# Mutating a minibinder against the prophage protein gp16

A tryptophan sits in a loop of the Mu-like prophage protein gp16 from Rhodospirillaceae, near helices that mix leucines and alanines with charged side chains. This surface was the target for a 74-residue minibinder. All structures and binding effects here are computed predictions, not measurements, and may be mistaken.

Target sequence: MTCPADDLPALRRALHAGARTLGLDEEARRGLMRRVTGLDSSKDMSAGQLRAVLAEYDRLRGPEVRKAWRRPTSARADVRLLFGLWRGLHEAGLIRDASPRACRAWVERQTGVSDPDWLTVAQARACAEALKAWRARGCPSQPEDA

Starting binder: MSKKISEKELIKILKKFYEKALEIFKNGNPDTLYDFADDFLIEFHLNTDSEYWEEVMDFVNFVLDLFKELKEKQ

At the start, the binder's second helix laid Tyr34 and Asp38 against target Arg80, and Ile42, His45 and Leu46 across target Leu81 and Leu85. Its third helix contributed Trp53 and Met57. Each round mutated the running best and was compared with it.

## Round 1: Trp53 to Gln

Binder Trp53 packed against target Leu81, Arg125 and Ala128. With glutamine there, the modelled interaction got weaker, and no reliable pose emerged. A smaller, polar side chain probably could not replace the ring on this largely nonpolar patch.

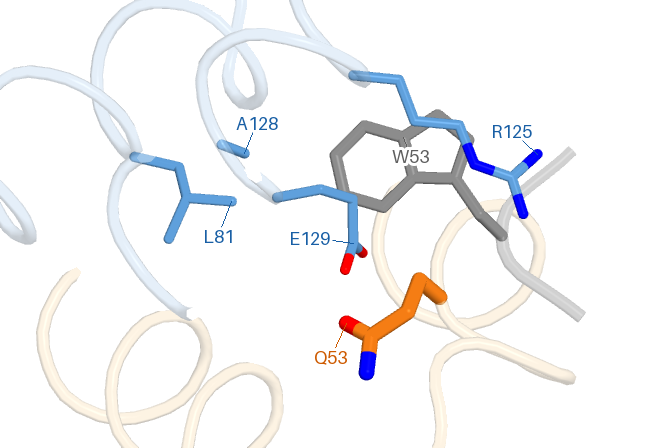
Trp53 to Gln near target Leu81, Arg125, Ala128 and Glu129, with the old side chain gray, the new one orange and target residues blue. In every panel, a dashed line is a polar contact in that particular model; the description keeps to bonds found in a majority of the models.

## Round 2: Pro30 to Leu and Lys71 to Tyr

Neither Pro30, in the binder's second helix, nor Lys71, in its third, touched the target consistently. The modelled interaction became much stronger, and this variant became the running best.

The new side chains made no steady contact either, but the pose shifted. Binder Ser2 gained a hydrogen bond to target Lys132, while binder His45 reached target Leu85 and bonded to the Ala128 backbone. The benefit seems indirect and cannot be assigned to either mutation.

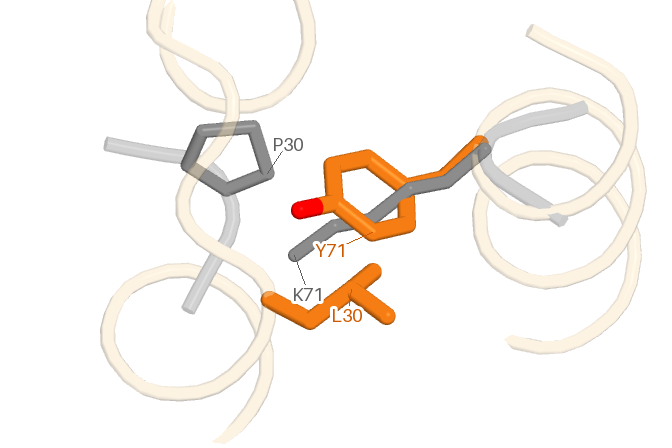
Pro30 to Leu and Lys71 to Tyr, with the old binder laid onto the new pose and no target residue close enough to draw.

## Round 3: Leu66 to Lys

Leu66, in the binder's third helix, had no lasting target contact. The mutation was predicted to be deleterious. Lysine also stayed clear of the target, yet the binder moved and lost the Ser2 and His45 contacts just gained. The leucine may have supported the binder's own fold.

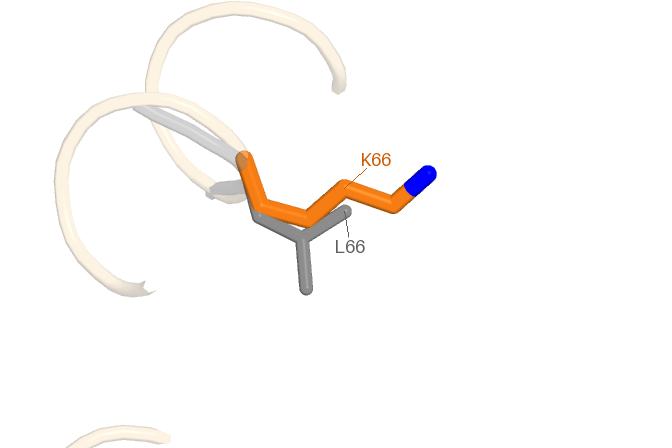
Leu66 to Lys, with the old binder laid onto the new pose and no target residue near enough to show.

## Round 4: Glu51 to Trp

From a binder loop, Glu51 grazed target Arg125. Tryptophan made the modelled interaction much weaker. It found no steady partner, and binder Ser2 lost its bond to target Lys132. Removing a negative charge near the arginine may have mattered, though the contacts hardly explain so large an effect.

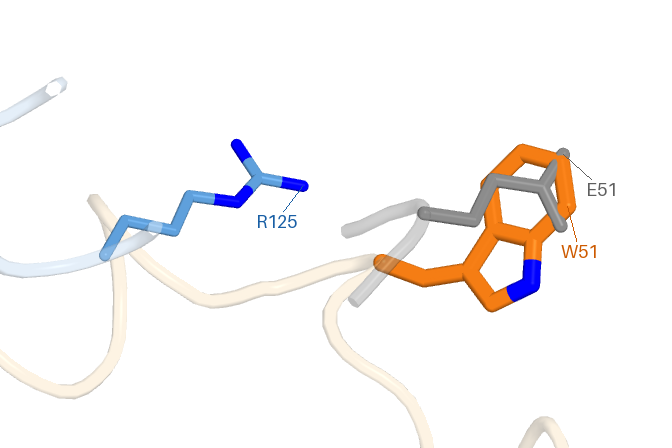
Glu51 to Trp beside target Arg125.

## Round 5: Glu54 to Val

Glu54, in the binder's third helix, only brushed target Val121. The change was predicted to be neutral and was not kept. In a shifted pose, valine lightly touched target Val121 and Arg125, suggesting that the glutamate had contributed little.

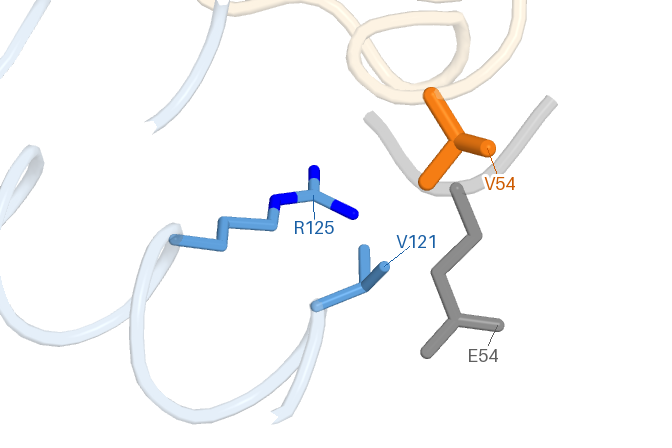
Glu54 to Val beside target Val121 and Arg125.

## Round 6: Met1 to Gly

The binder's N-terminal methionine had no consistent partner on the target. Replacing it was predicted to be beneficial, so Gly1 was carried forward. Glycine made no steady contact itself, but binder Asp31 now packed against target Trp69. How this distant change helped is unclear.

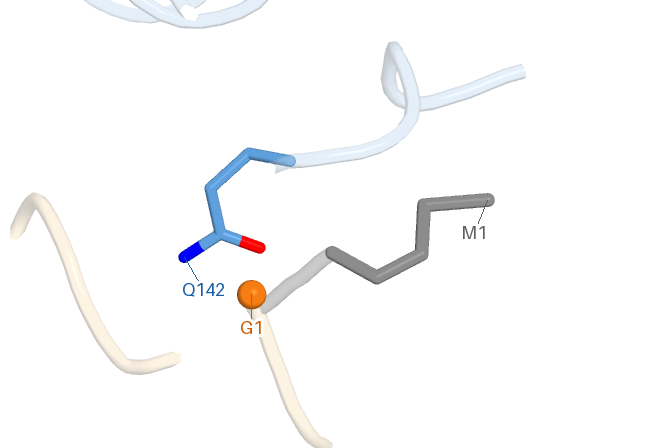
Met1 to Gly near target Gln142, with the old binder laid onto the new pose.

## Round 7: Trp53 to Val and Tyr71 to Asp

Binder Trp53 covered target Leu81, Arg125 and Ala128, while binder Tyr71 now skimmed target Arg66 and Trp69. Together the mutations were predicted to be strongly deleterious.

Neither replacement held a contact. The pose moved, giving binder Glu54 a salt bridge to target Arg125 but breaking hydrogen bonds to target Arg70 and Glu129. Valine was plausibly too short to fill the ring's place, although Asp71 may share the blame.

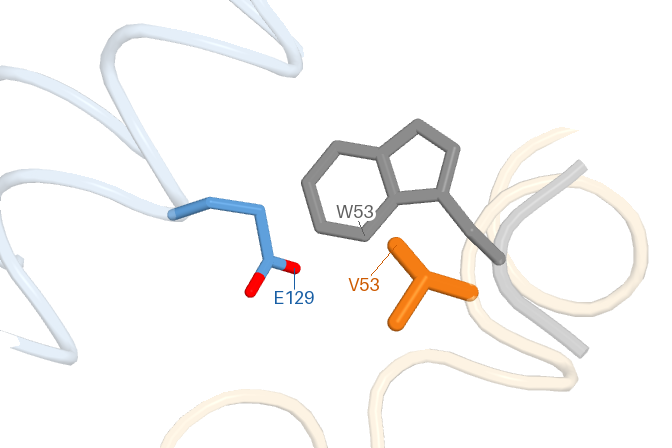
Trp53 to Val near target Glu129, with the old binder laid onto the new pose.

## Round 8: Asp38 to Gly and Glu54 to Thr

Binder Asp38 formed a salt bridge with target Arg80, and binder Glu54 now rested against target Val121. The modelled interaction weakened sharply, leaving no dependable pose. Since position 54 had tolerated valine, Gly38 is the likelier cause: it removes the charge pair and tends to destabilize helices. Neither mutation was tested alone.

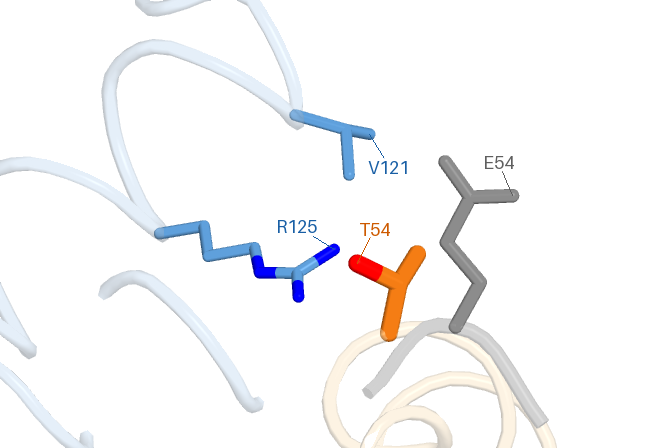
Glu54 to Thr near target Val121 and Arg125, with the variant laid onto the earlier design's pose.

## Round 9: Asp31 to Ser and His45 to Tyr

Binder Asp31 lay against target Trp69 and Arg70, engaging the arginine through a salt bridge and a hydrogen bond to its backbone. Binder His45 nestled among target Leu81, Leu85, Ala128, Glu129 and Lys132. A much weaker modelled interaction followed.

Tyr45 kept those neighbours, exchanging a hydrogen bond to the Ala128 backbone for bonds to Glu129, while Ser31 touched only target Ala68. The pose shifted. Losing the hold on the target loop could explain the result, but so could the bulkier ring at position 45.

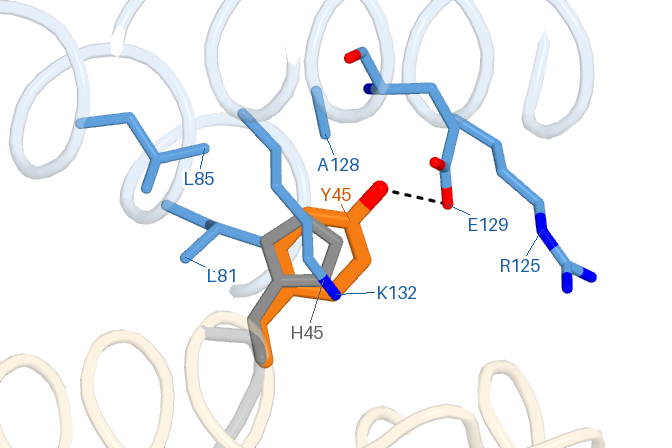
His45 to Tyr among target Leu81, Leu85, Arg125, Ala128, Glu129 and Lys132, with the old binder laid onto the new pose.

## Round 10: Asp31 to Trp and Thr48 to Asp

Binder Asp31 held target Trp69 and Arg70, and the backbone of Thr48, in a binder loop, hydrogen-bonded to target Lys132. This pair was predicted to be highly deleterious.

Trp31 still packed against both loop residues but made neither polar link, and Asp48 barely reached Lys132 in the altered pose. Nonpolar contact apparently did not make up for the bonds lost at the two positions.

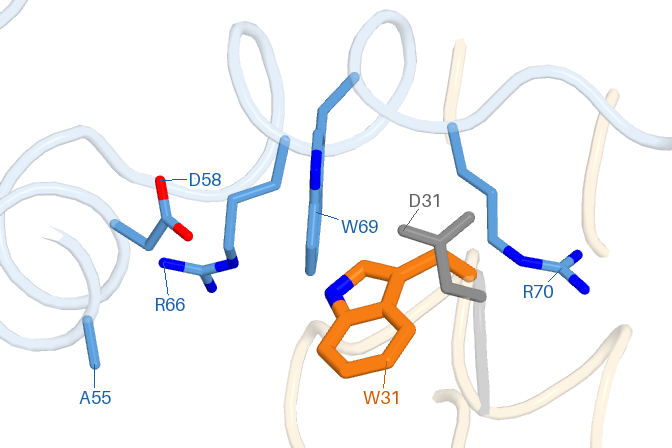
Asp31 to Trp with target Ala55, Asp58, Arg66, Trp69 and Arg70.

## Round 11: Asp31 to Tyr

Here binder Asp31, the partner of target Trp69 and Arg70, was mutated alone. The modelled interaction got weaker. Tyrosine only grazed target Asp58, Val65 and Trp69, and as the binder moved, its Asp35 also lost a salt bridge to target Arg70. All the replacements at position 31 fit the inference that a small acidic side chain suits this loop.

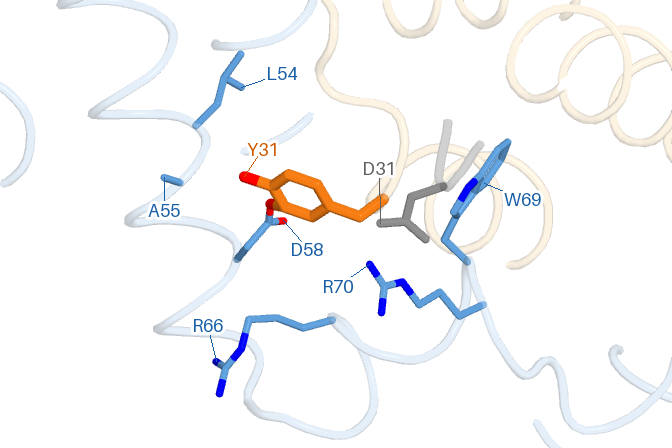
Asp31 to Tyr with target Leu54, Ala55, Asp58, Arg66, Trp69 and Arg70.

## Round 12: Trp53 to Phe and Val60 to Ile

In the binder's third helix, Trp53 sat on target Leu81, Arg125 and Ala128, whereas Val60 had no steady contact. The modelled interaction got stronger, making this the running best.

Phe53 retained the tryptophan's partners and added target Asp78, Val121 and Ala124. Ile60 reached target Ala77, and binder Ser50 settled against target Arg125 and Glu129. The compact ring may have seated more snugly while the longer isoleucine closed a gap, but their contributions were not separated.

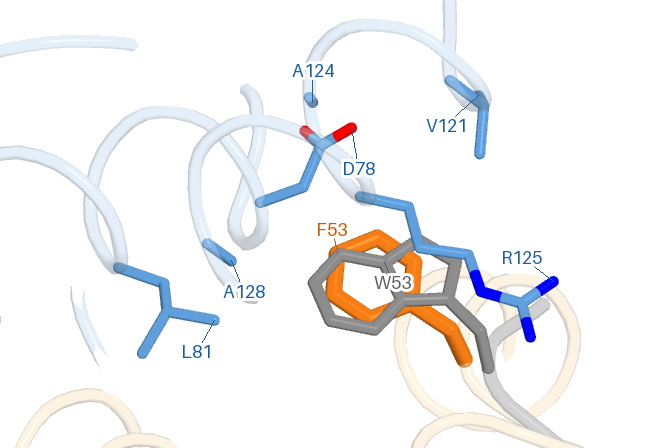
Trp53 to Phe among target Asp78, Leu81, Val121, Ala124, Arg125 and Ala128.

## Round 13: Leu30 to Met

By now, binder Leu30 leaned on target Trp69. Methionine left the modelled interaction essentially unchanged, so leucine stayed. Met30 touched the same ring, which binder Tyr71 also reached. Either nonpolar chain seemed adequate here.

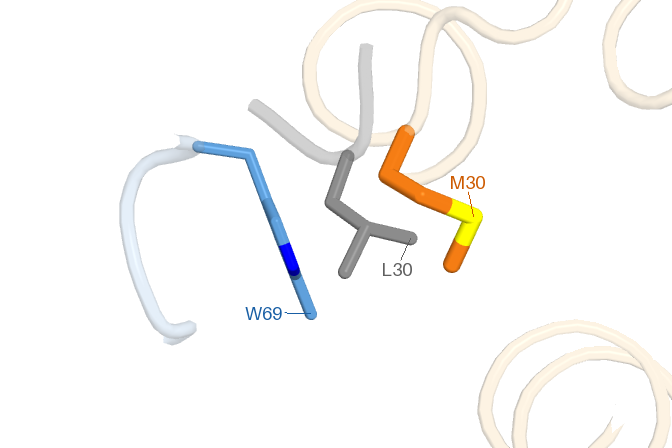
Leu30 to Met beside target Trp69.

## Round 14: Tyr34 to Glu and Lys68 to Met

Binder Tyr34 spanned target Trp69, Pro72 and Arg80, and Lys68, in the binder's third helix, also lay on Trp69. The prediction was strongly deleterious.

Glu34 formed a salt bridge with Arg80, but the pose shifted, Met68 merely brushed target Arg13 and His16, and binder Leu30 and Asp31 left Trp69. The new charge pair apparently could not offset the lost packing around the tryptophan.

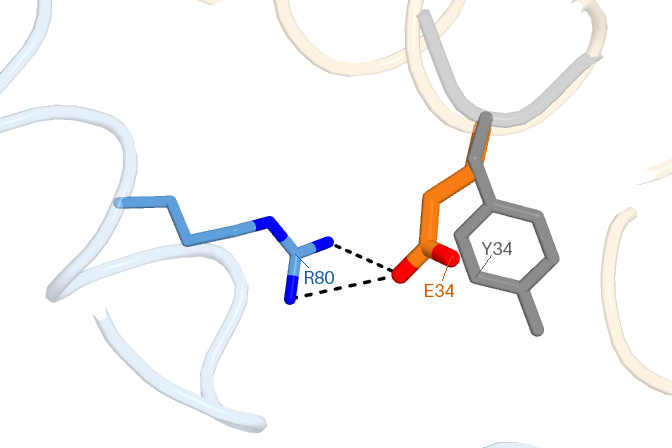
Tyr34 to Glu near target Arg80, with the old binder laid onto the new pose.

## Round 15: Leu41 to Tyr and Lys68 to Phe

Leu41, in the binder's second helix, touched target Ala77, and binder Lys68 touched target Trp69. With both mutated, the modelled interaction became far weaker.

Tyr41 extended to target Leu81, but Phe68 had no steady partner. In the shifted pose, binder Tyr34 left Trp69, and hydrogen bonds to target Arg70 and Lys132 disappeared. Either added ring may have pushed the binder out of position.

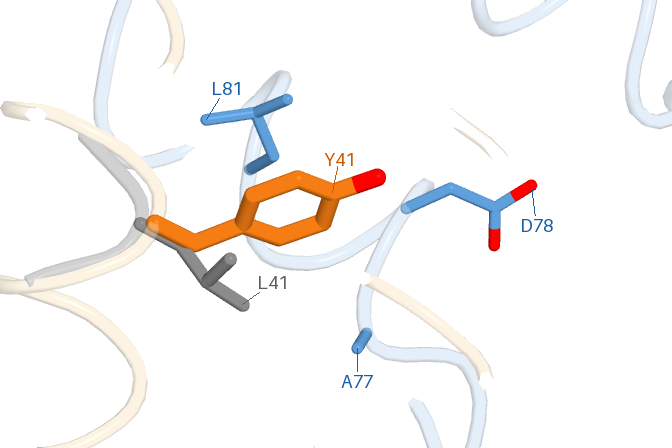
Leu41 to Tyr near target Ala77, Asp78 and Leu81, with the old binder laid onto the new pose.

## Round 16: Leu30 to Phe and Phe53 to Glu

Binder Leu30 rested on target Trp69, while binder Phe53 filled the patch around target Leu81 and Ala128. The combination was predicted to be deleterious, and the running best stood.

Phe30 spread across target Arg66, Lys67 and Trp69, with the nearby contacts rearranging. Glu53 lost the ring's packing and sat close to the like-charged target Glu129. This probably outweighed any gain at the loop, though the effects were not isolated.

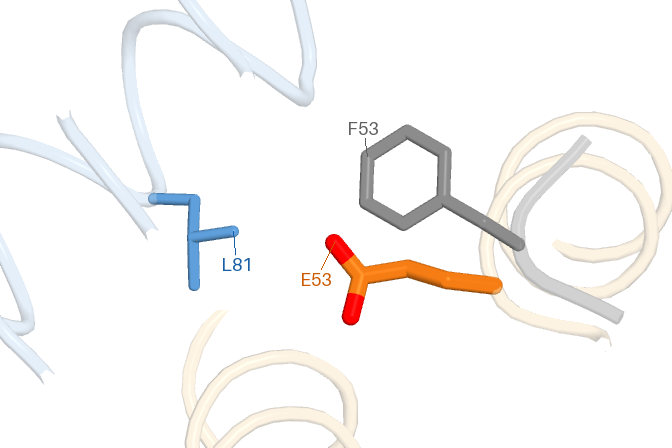
Phe53 to Glu near target Leu81, with the old binder laid onto the new pose.

## The final design

The best design came from round 12 and carried Gly1, Leu30, Phe53, Ile60 and Tyr71. Its modelled interaction was much stronger than the starting binder's, and its interface was predicted with confidence.

Final binder: GSKKISEKELIKILKKFYEKALEIFKNGNLDTLYDFADDFLIEFHLNTDSEYFEEVMDFINFVLDLFKELYEKQ

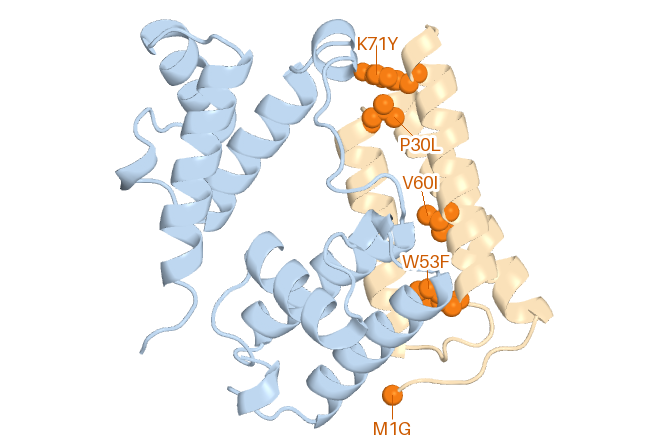
The whole final complex, with the target pale blue, the binder pale orange and side chains that differ from the start as orange spheres.

## What this target wants from a binder

The predictions favor an aromatic ring at binder position 53, against target Leu81 and the helix bearing Val121 to Ala128. The best design paired phenylalanine there with Ile60 on target Ala77. Binder Ile42, His45 and Leu46 covered target Leu81 and Leu85, while Ser2, His45, Thr48 and Ser50 supplied hydrogen bonds around target Arg125 to Lys132.

On the other side, the models favor Asp38 opposite target Arg80 and Asp31 at the target Arg70 backbone. Target Trp69 was best surrounded by binder Tyr34, Lys68 and leucine or methionine at position 30, although the evidence for positions 34, 38 and 68 came from paired mutations.

The predictions argue against small or polar residues at binder position 53, bulky rings at 31 or 51, and lysine at 66. They also favor checking the whole pose after each mutation, since positions without steady target contact moved the modelled interaction in both directions.